# Design review: a nanobody against a bacterial thioredoxin domain-containing protein

Target, a bacterial thioredoxin domain-containing protein: MSLEKLDTNTFEQLIYDEGKACLVMFSRKNCHVCQKVTPVLEELRLNYEESFGFYYVDVEEEKTLFQRFSLKGVPQILYFKDGEYKGKMAGDVEDDEVEQMIADVLED

Starting nanobody, numbered sequentially along the chain: EVQLVESGGGLVQPGRSLTLSCAASGFLSLFRELGWYRQAPGKQRELVAAIVDEDAYYADSVKGRFTISRDNAKNSIYLQMNSLRPEDTALYYCAAVAKELLALYWGQGTQVTVSS

All structures and outcomes here were computed by structure prediction, and no binding was measured.

## The CDR2 and CDR3 contacts

The V52→I plus L102→F mutant, set against the starting design, was predicted to be a far stronger binder. In CDR2, I52 lost valine's backbone hydrogen bond to target Q67 but packed against target T64 as well as Q67. In CDR3, F102 kept leucine's backbone hydrogen bond to target Y16 and its packing against F69 and Y85, while the larger ring also reached target R68. Binder D53 gained a hydrogen bond to target Q67, and binder D55 and Y57 lost theirs. The double mutant became the incumbent.

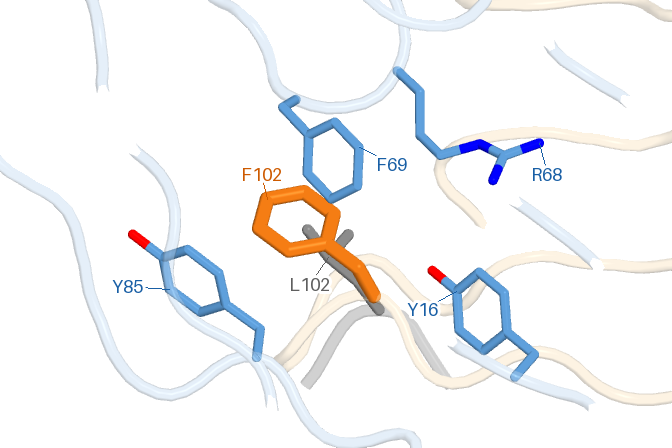
L102→F, with the old side chain in gray, the new one in orange and target Y16, R68, F69 and Y85 in blue. Only one of the repeated predictions is pictured each time, with dashes for its possible hydrogen bonds; some don't hold up in repeat predictions, and the text doesn't count them.

Y57→F in CDR2 left predicted target engagement comparable to the incumbent's, and was not kept. Without its hydroxyl, the ring still rested on target T64 and also met Q67, to which binder D55 and the I52 backbone gained hydrogen bonds.

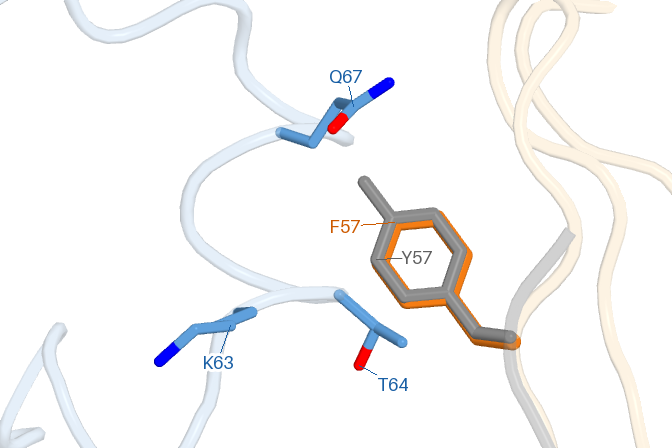
Y57→F beside target K63, T64 and Q67.

For L101→W in CDR3, modelled binding deteriorated sharply relative to the incumbent. Both side chains only grazed target Y85, so the contacts did not explain the loss. Leucine stayed.

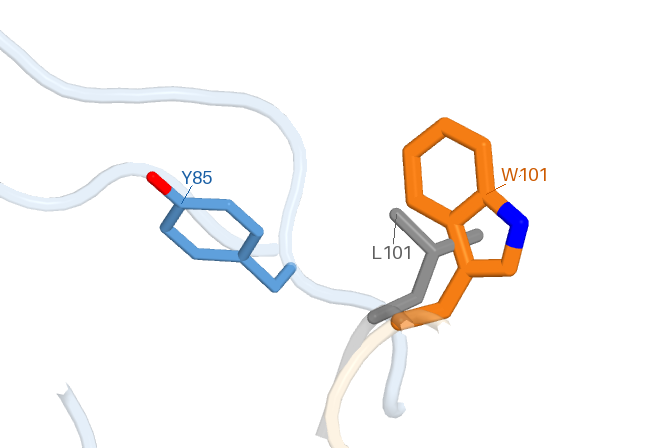
L101→W beside target Y85.

## CDR1 against target R68 and S70

With R32→L swapped in, the nanobody ended up a far weaker predicted binder. Arginine had hydrogen-bonded to target S70 and the backbone of Q67 and R68, while lying against R68 and S70. The leucine mutant could not be placed reliably, suggesting that this helix end needed a polar partner.

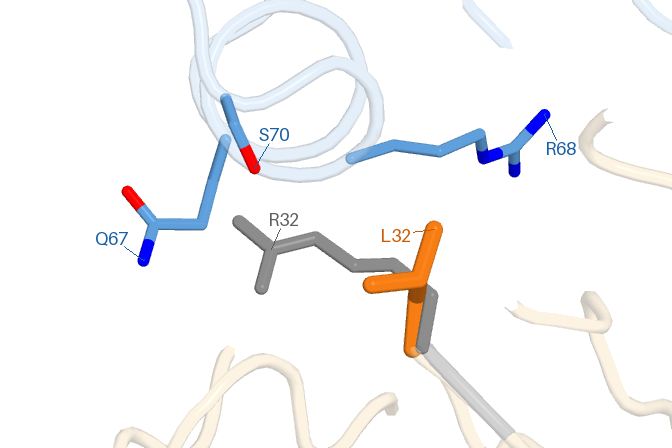
R32→L near target Q67, R68 and S70.

The R32→K mutant, set against the incumbent, was a stronger predicted binder and replaced it. Lysine kept the positive charge, the packing against target R68 and the hydrogen bond to S70, but gave up the bonds to the target backbone. The contacts left the gain unexplained.

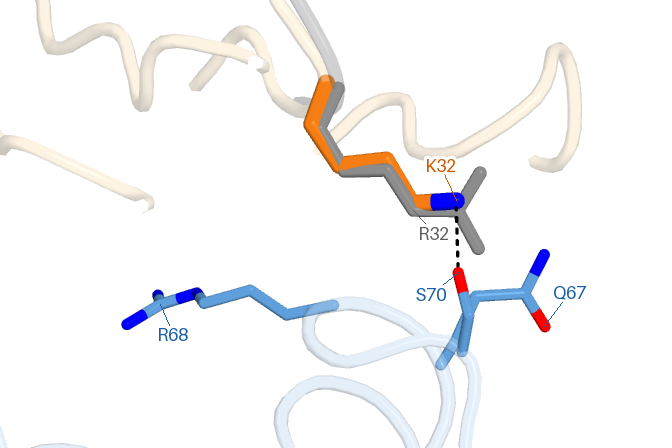
R32→K near target Q67, R68 and S70.

## CDR2 and CDR3 along the target helices

L104→Y in CDR3 reduced computed target engagement relative to the incumbent, and was dropped. Leucine had leaned on target Y16; tyrosine did so too, adding packing and a hydrogen bond with target E12. However, binder F102 lost its backbone hydrogen bond to target Y16, perhaps because the bulkier residue shifted the loop.

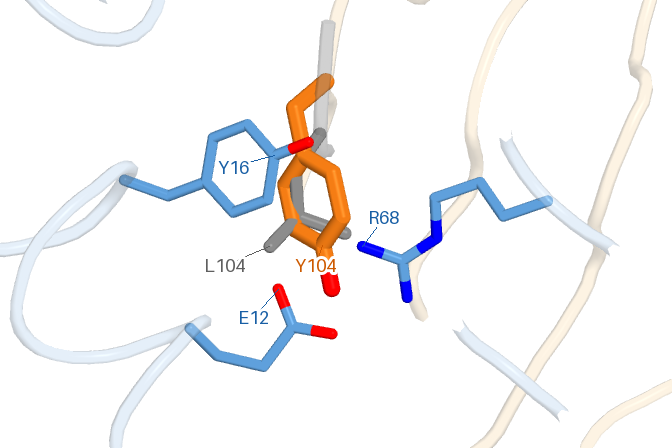
L104→Y with target E12, Y16 and R68.

For Y57→S, predicted binding fell far below the incumbent's. In that incumbent, tyrosine covered target T64 and Q67 and hydrogen-bonded to Q67, whereas serine scarcely reached T64. Binder D53 also lost its bond to target Q67, although binder I52 gained contact with target R68. Since phenylalanine had been tolerated, the missing ring was the likely cause.

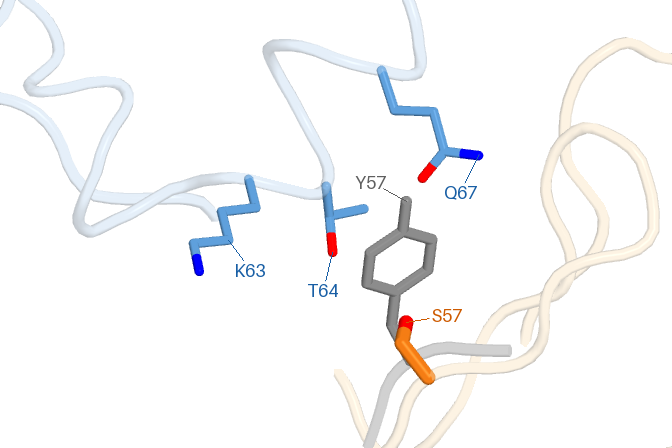
Y57→S with target K63, T64 and Q67.

Swapping in V97→D in CDR3 gave a much weaker binder in the prediction. Valine had packed against target R68, and the mutant had no dependable binding pose. Although aspartate can pair with arginine, a carboxylate is costly to strip of water, and this position may have required nonpolar contact instead.

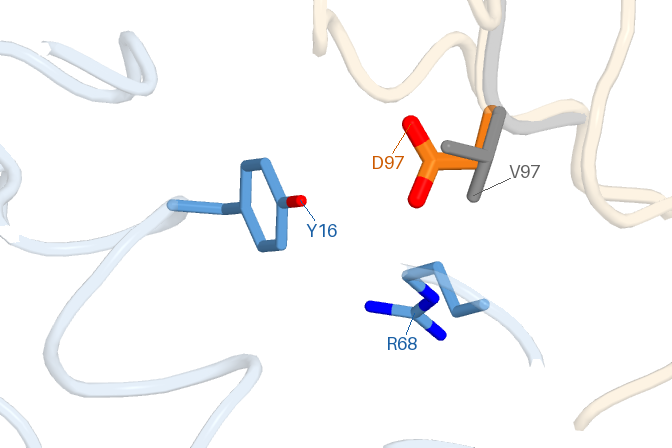
V97→D laid onto the earlier design's pose, with target Y16 and R68.

The D53→R plus D55→N mutant was predicted to bind far more weakly than the incumbent. Both CDR2 aspartates had hydrogen-bonded to target Q67, and without them the docking became uncertain. The pair removed negative charge and added a bulky cation, but neither substitution could be blamed alone.

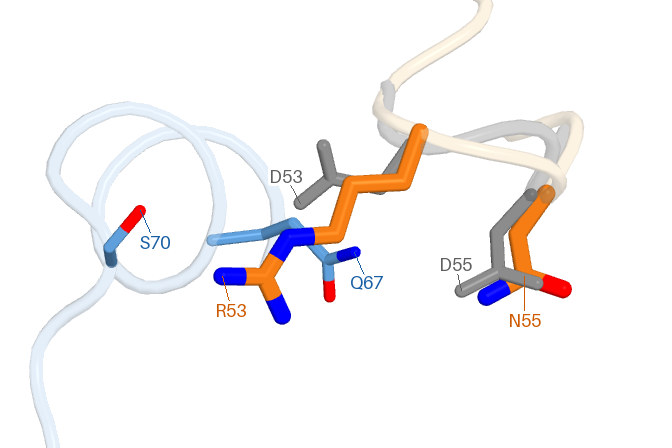
D53→R and D55→N laid onto the earlier design's pose, with target Q67 and S70.

The effect of Y57→R on modelled engagement was a large reduction from the incumbent. No reliable complex emerged to replace tyrosine's contacts with target T64 and Q67. A flexible, charged side chain was apparently a poor substitute for an aromatic face, and tyrosine stayed.

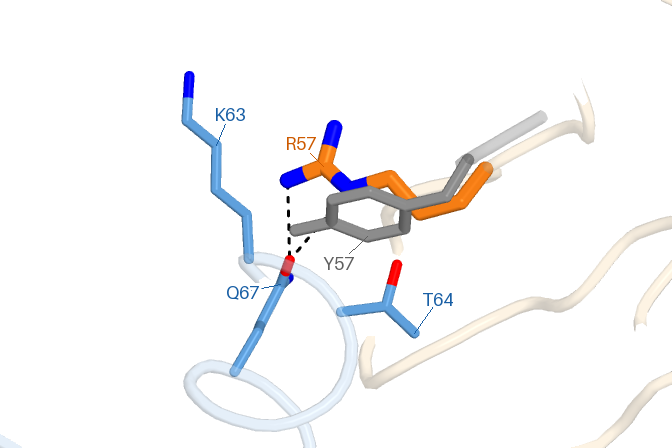
Y57→R near target K63, T64 and Q67.

## Around target R68, F69 and Y85

For the reversion F102→L, predicted binding deteriorated relative to the incumbent. Leucine held the backbone hydrogen bond to target Y16 and the contacts with F69 and Y85, but no longer reached R68. This isolated a benefit of phenylalanine, while that of its original companion, V52→I, remained untested.

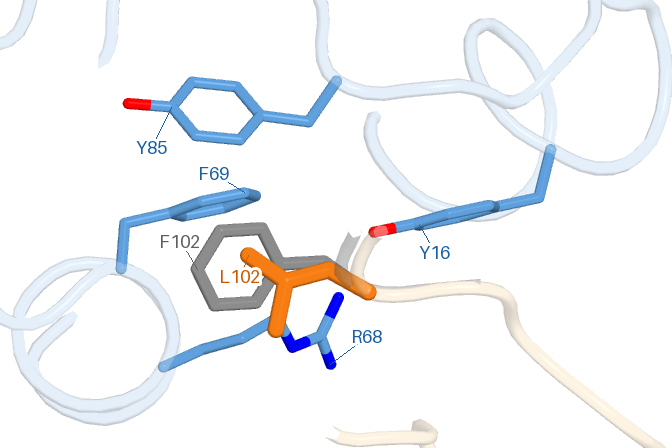
F102→L among target Y16, R68, F69 and Y85.

With F102→W swapped in, the nanobody was expected to bind much like the incumbent. Tryptophan preserved phenylalanine's contacts and added a hydrogen bond to the backbone of target R68, without evident benefit. An aromatic ring reaching that residue seemed sufficient, and phenylalanine was retained.

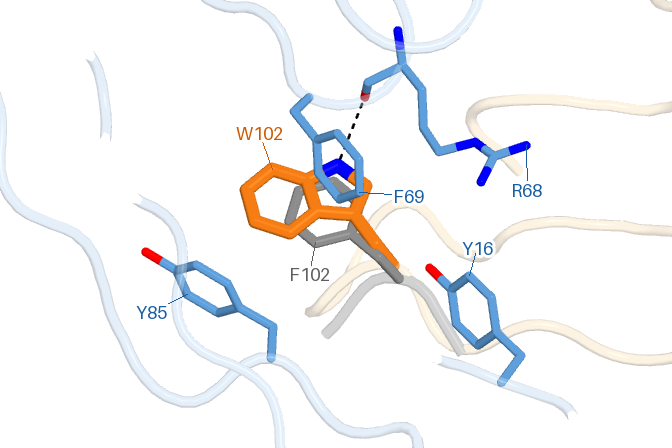
F102→W among target Y16, R68, F69 and Y85.

The V97→A mutant, set against the incumbent, was a far weaker predicted binder. Alanine made no lasting contact with the target, and a new hydrogen bond from framework Y37 to target R68 did not compensate. Valine's bulk against R68 therefore appeared to matter, beyond simply being nonpolar.

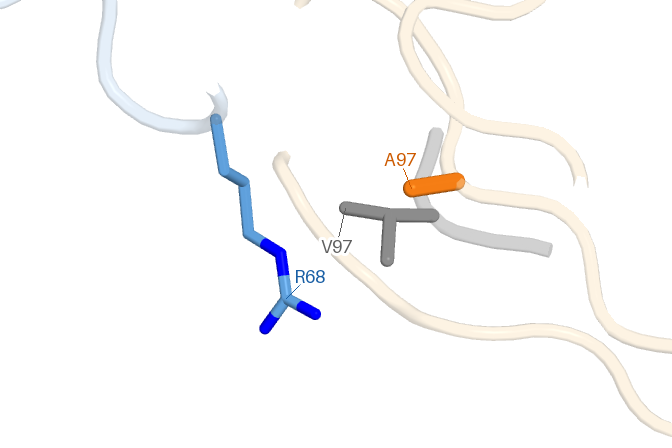
V97→A beside target R68.

Together, K32→L and V97→G greatly reduced computed engagement relative to the incumbent, leaving no trustworthy pose. Both original side chains had lain against target R68, and lysine had also bonded to target S70. Their shares of the loss could not be separated, though it agreed with the earlier single substitutions at both positions.

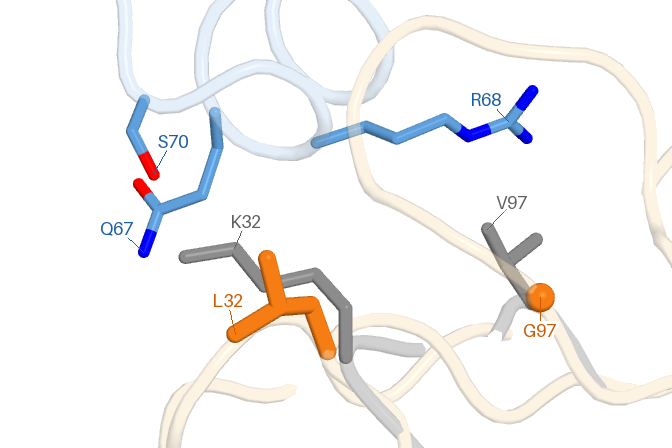
K32→L and V97→G laid onto the earlier design's pose, with target Q67, R68 and S70.

## CDR3 and the target strand

For A103→R in CDR3, predicted binding improved relative to the incumbent. Alanine had made no consistent target contact, whereas arginine lay along target E84 and formed a salt bridge with it. Binder L101 also gained packing against E84 and a backbone-to-backbone hydrogen bond with target Y85, suggesting that the charge pair drew the loop onto the strand. This mutant became the incumbent.

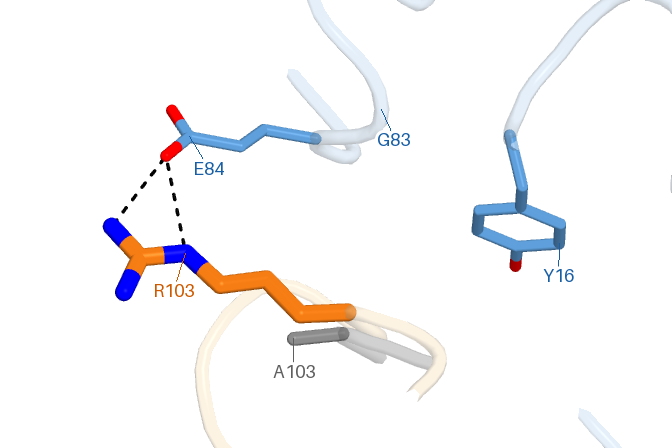
A103→R with target Y16, G83 and E84.

## The target surface from T64 to S70

With Y57→F swapped into this new incumbent, modelled binding ended up about the same. Either ring packed against target T64 and Q67. Binder D55 and the I52 backbone again gained hydrogen bonds to Q67 without a clear advantage, and tyrosine was kept.

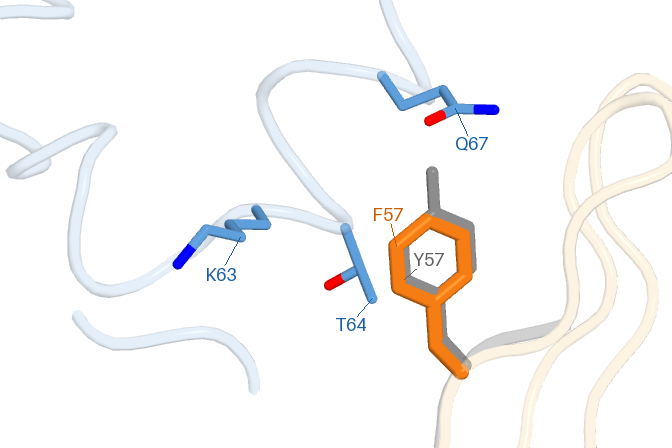
Y57→F alongside target K63, T64 and Q67.

The V97→E mutant was a much weaker predicted binder than the incumbent. Valine's contact with target R68 gave way to an uncertain pose. Glutamate's longer reach did not rescue an acid here, consistent with a need for nonpolar packing.

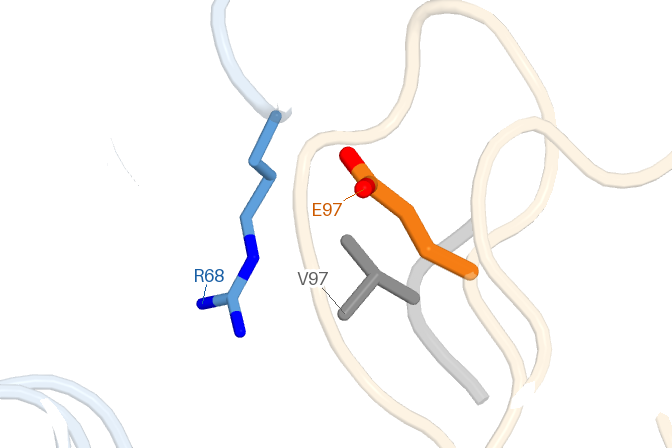
V97→E beside target R68.

The combined effect of K32→Y and R103→K on predicted engagement was a steep drop from the incumbent. Binder K32 had engaged target R68 and S70, and binder R103 had paired with target E84; the mutant could not be docked with confidence. Tyrosine removed a charge while lysine preserved one, making K32→Y the likelier cause, but neither was tested alone.

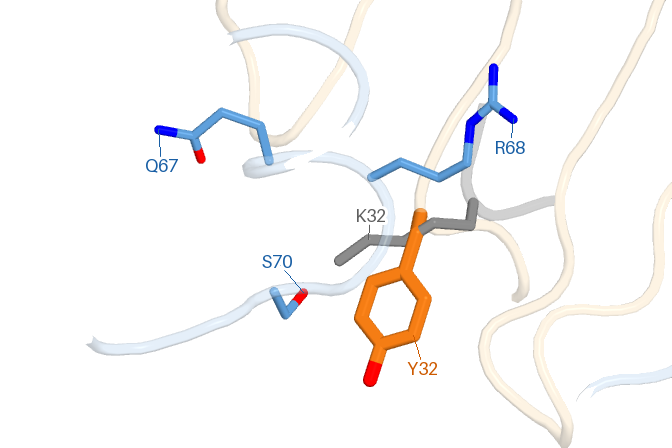
K32→Y near target Q67, R68 and S70.

## The whole interface

The best design carried R32→K, V52→I, L102→F and A103→R. It had a confidently modelled interface and was predicted to bind far better than the start.

Its sequence: EVQLVESGGGLVQPGRSLTLSCAASGFLSLFKELGWYRQAPGKQRELVAAIIDEDAYYADSVKGRFTISRDNAKNSIYLQMNSLRPEDTALYYCAAVAKELFRLYWGQGTQVTVSS

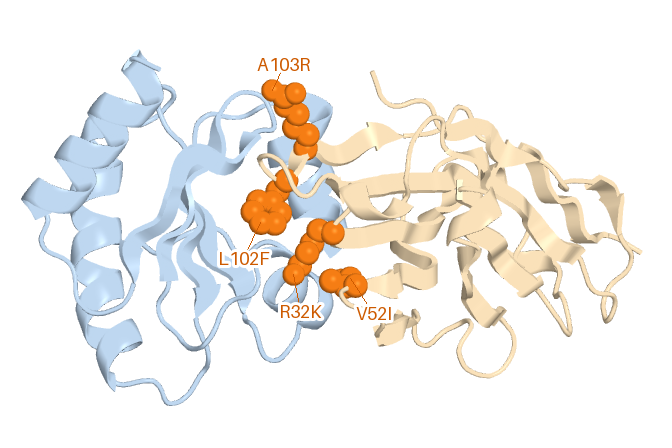
The final complex, with the target in pale blue, the binder in pale orange and side chains differing from the start as orange spheres.

The predictions favored a binder that surrounded target R68: lysine at 32, also bonding to target S70; valine at 97; and phenylalanine or tryptophan at 102, also covering target F69 and Y85. They further favored an aromatic ring at 57 against target T64 and Q67, arginine at 103 opposite target E84, and keeping the aspartate pair at 53 and 55.

Other contacts were never tested individually. Binder E33 formed a salt bridge with target R68, although it sat near the like charge of target E12. Binder I52 packed against target T64 and Q67, framework Y37 bonded to target E12, and framework L47 met target T8 and N9.

The predictions disfavored leucine at binder position 32, serine or arginine at 57, small or acidic residues at 97, tryptophan at 101 and tyrosine at 104. Extra hydrogen bonds alone were a poor guide: the favored designs kept the packing around target R68 and extended it with a complementary charge at the target strand.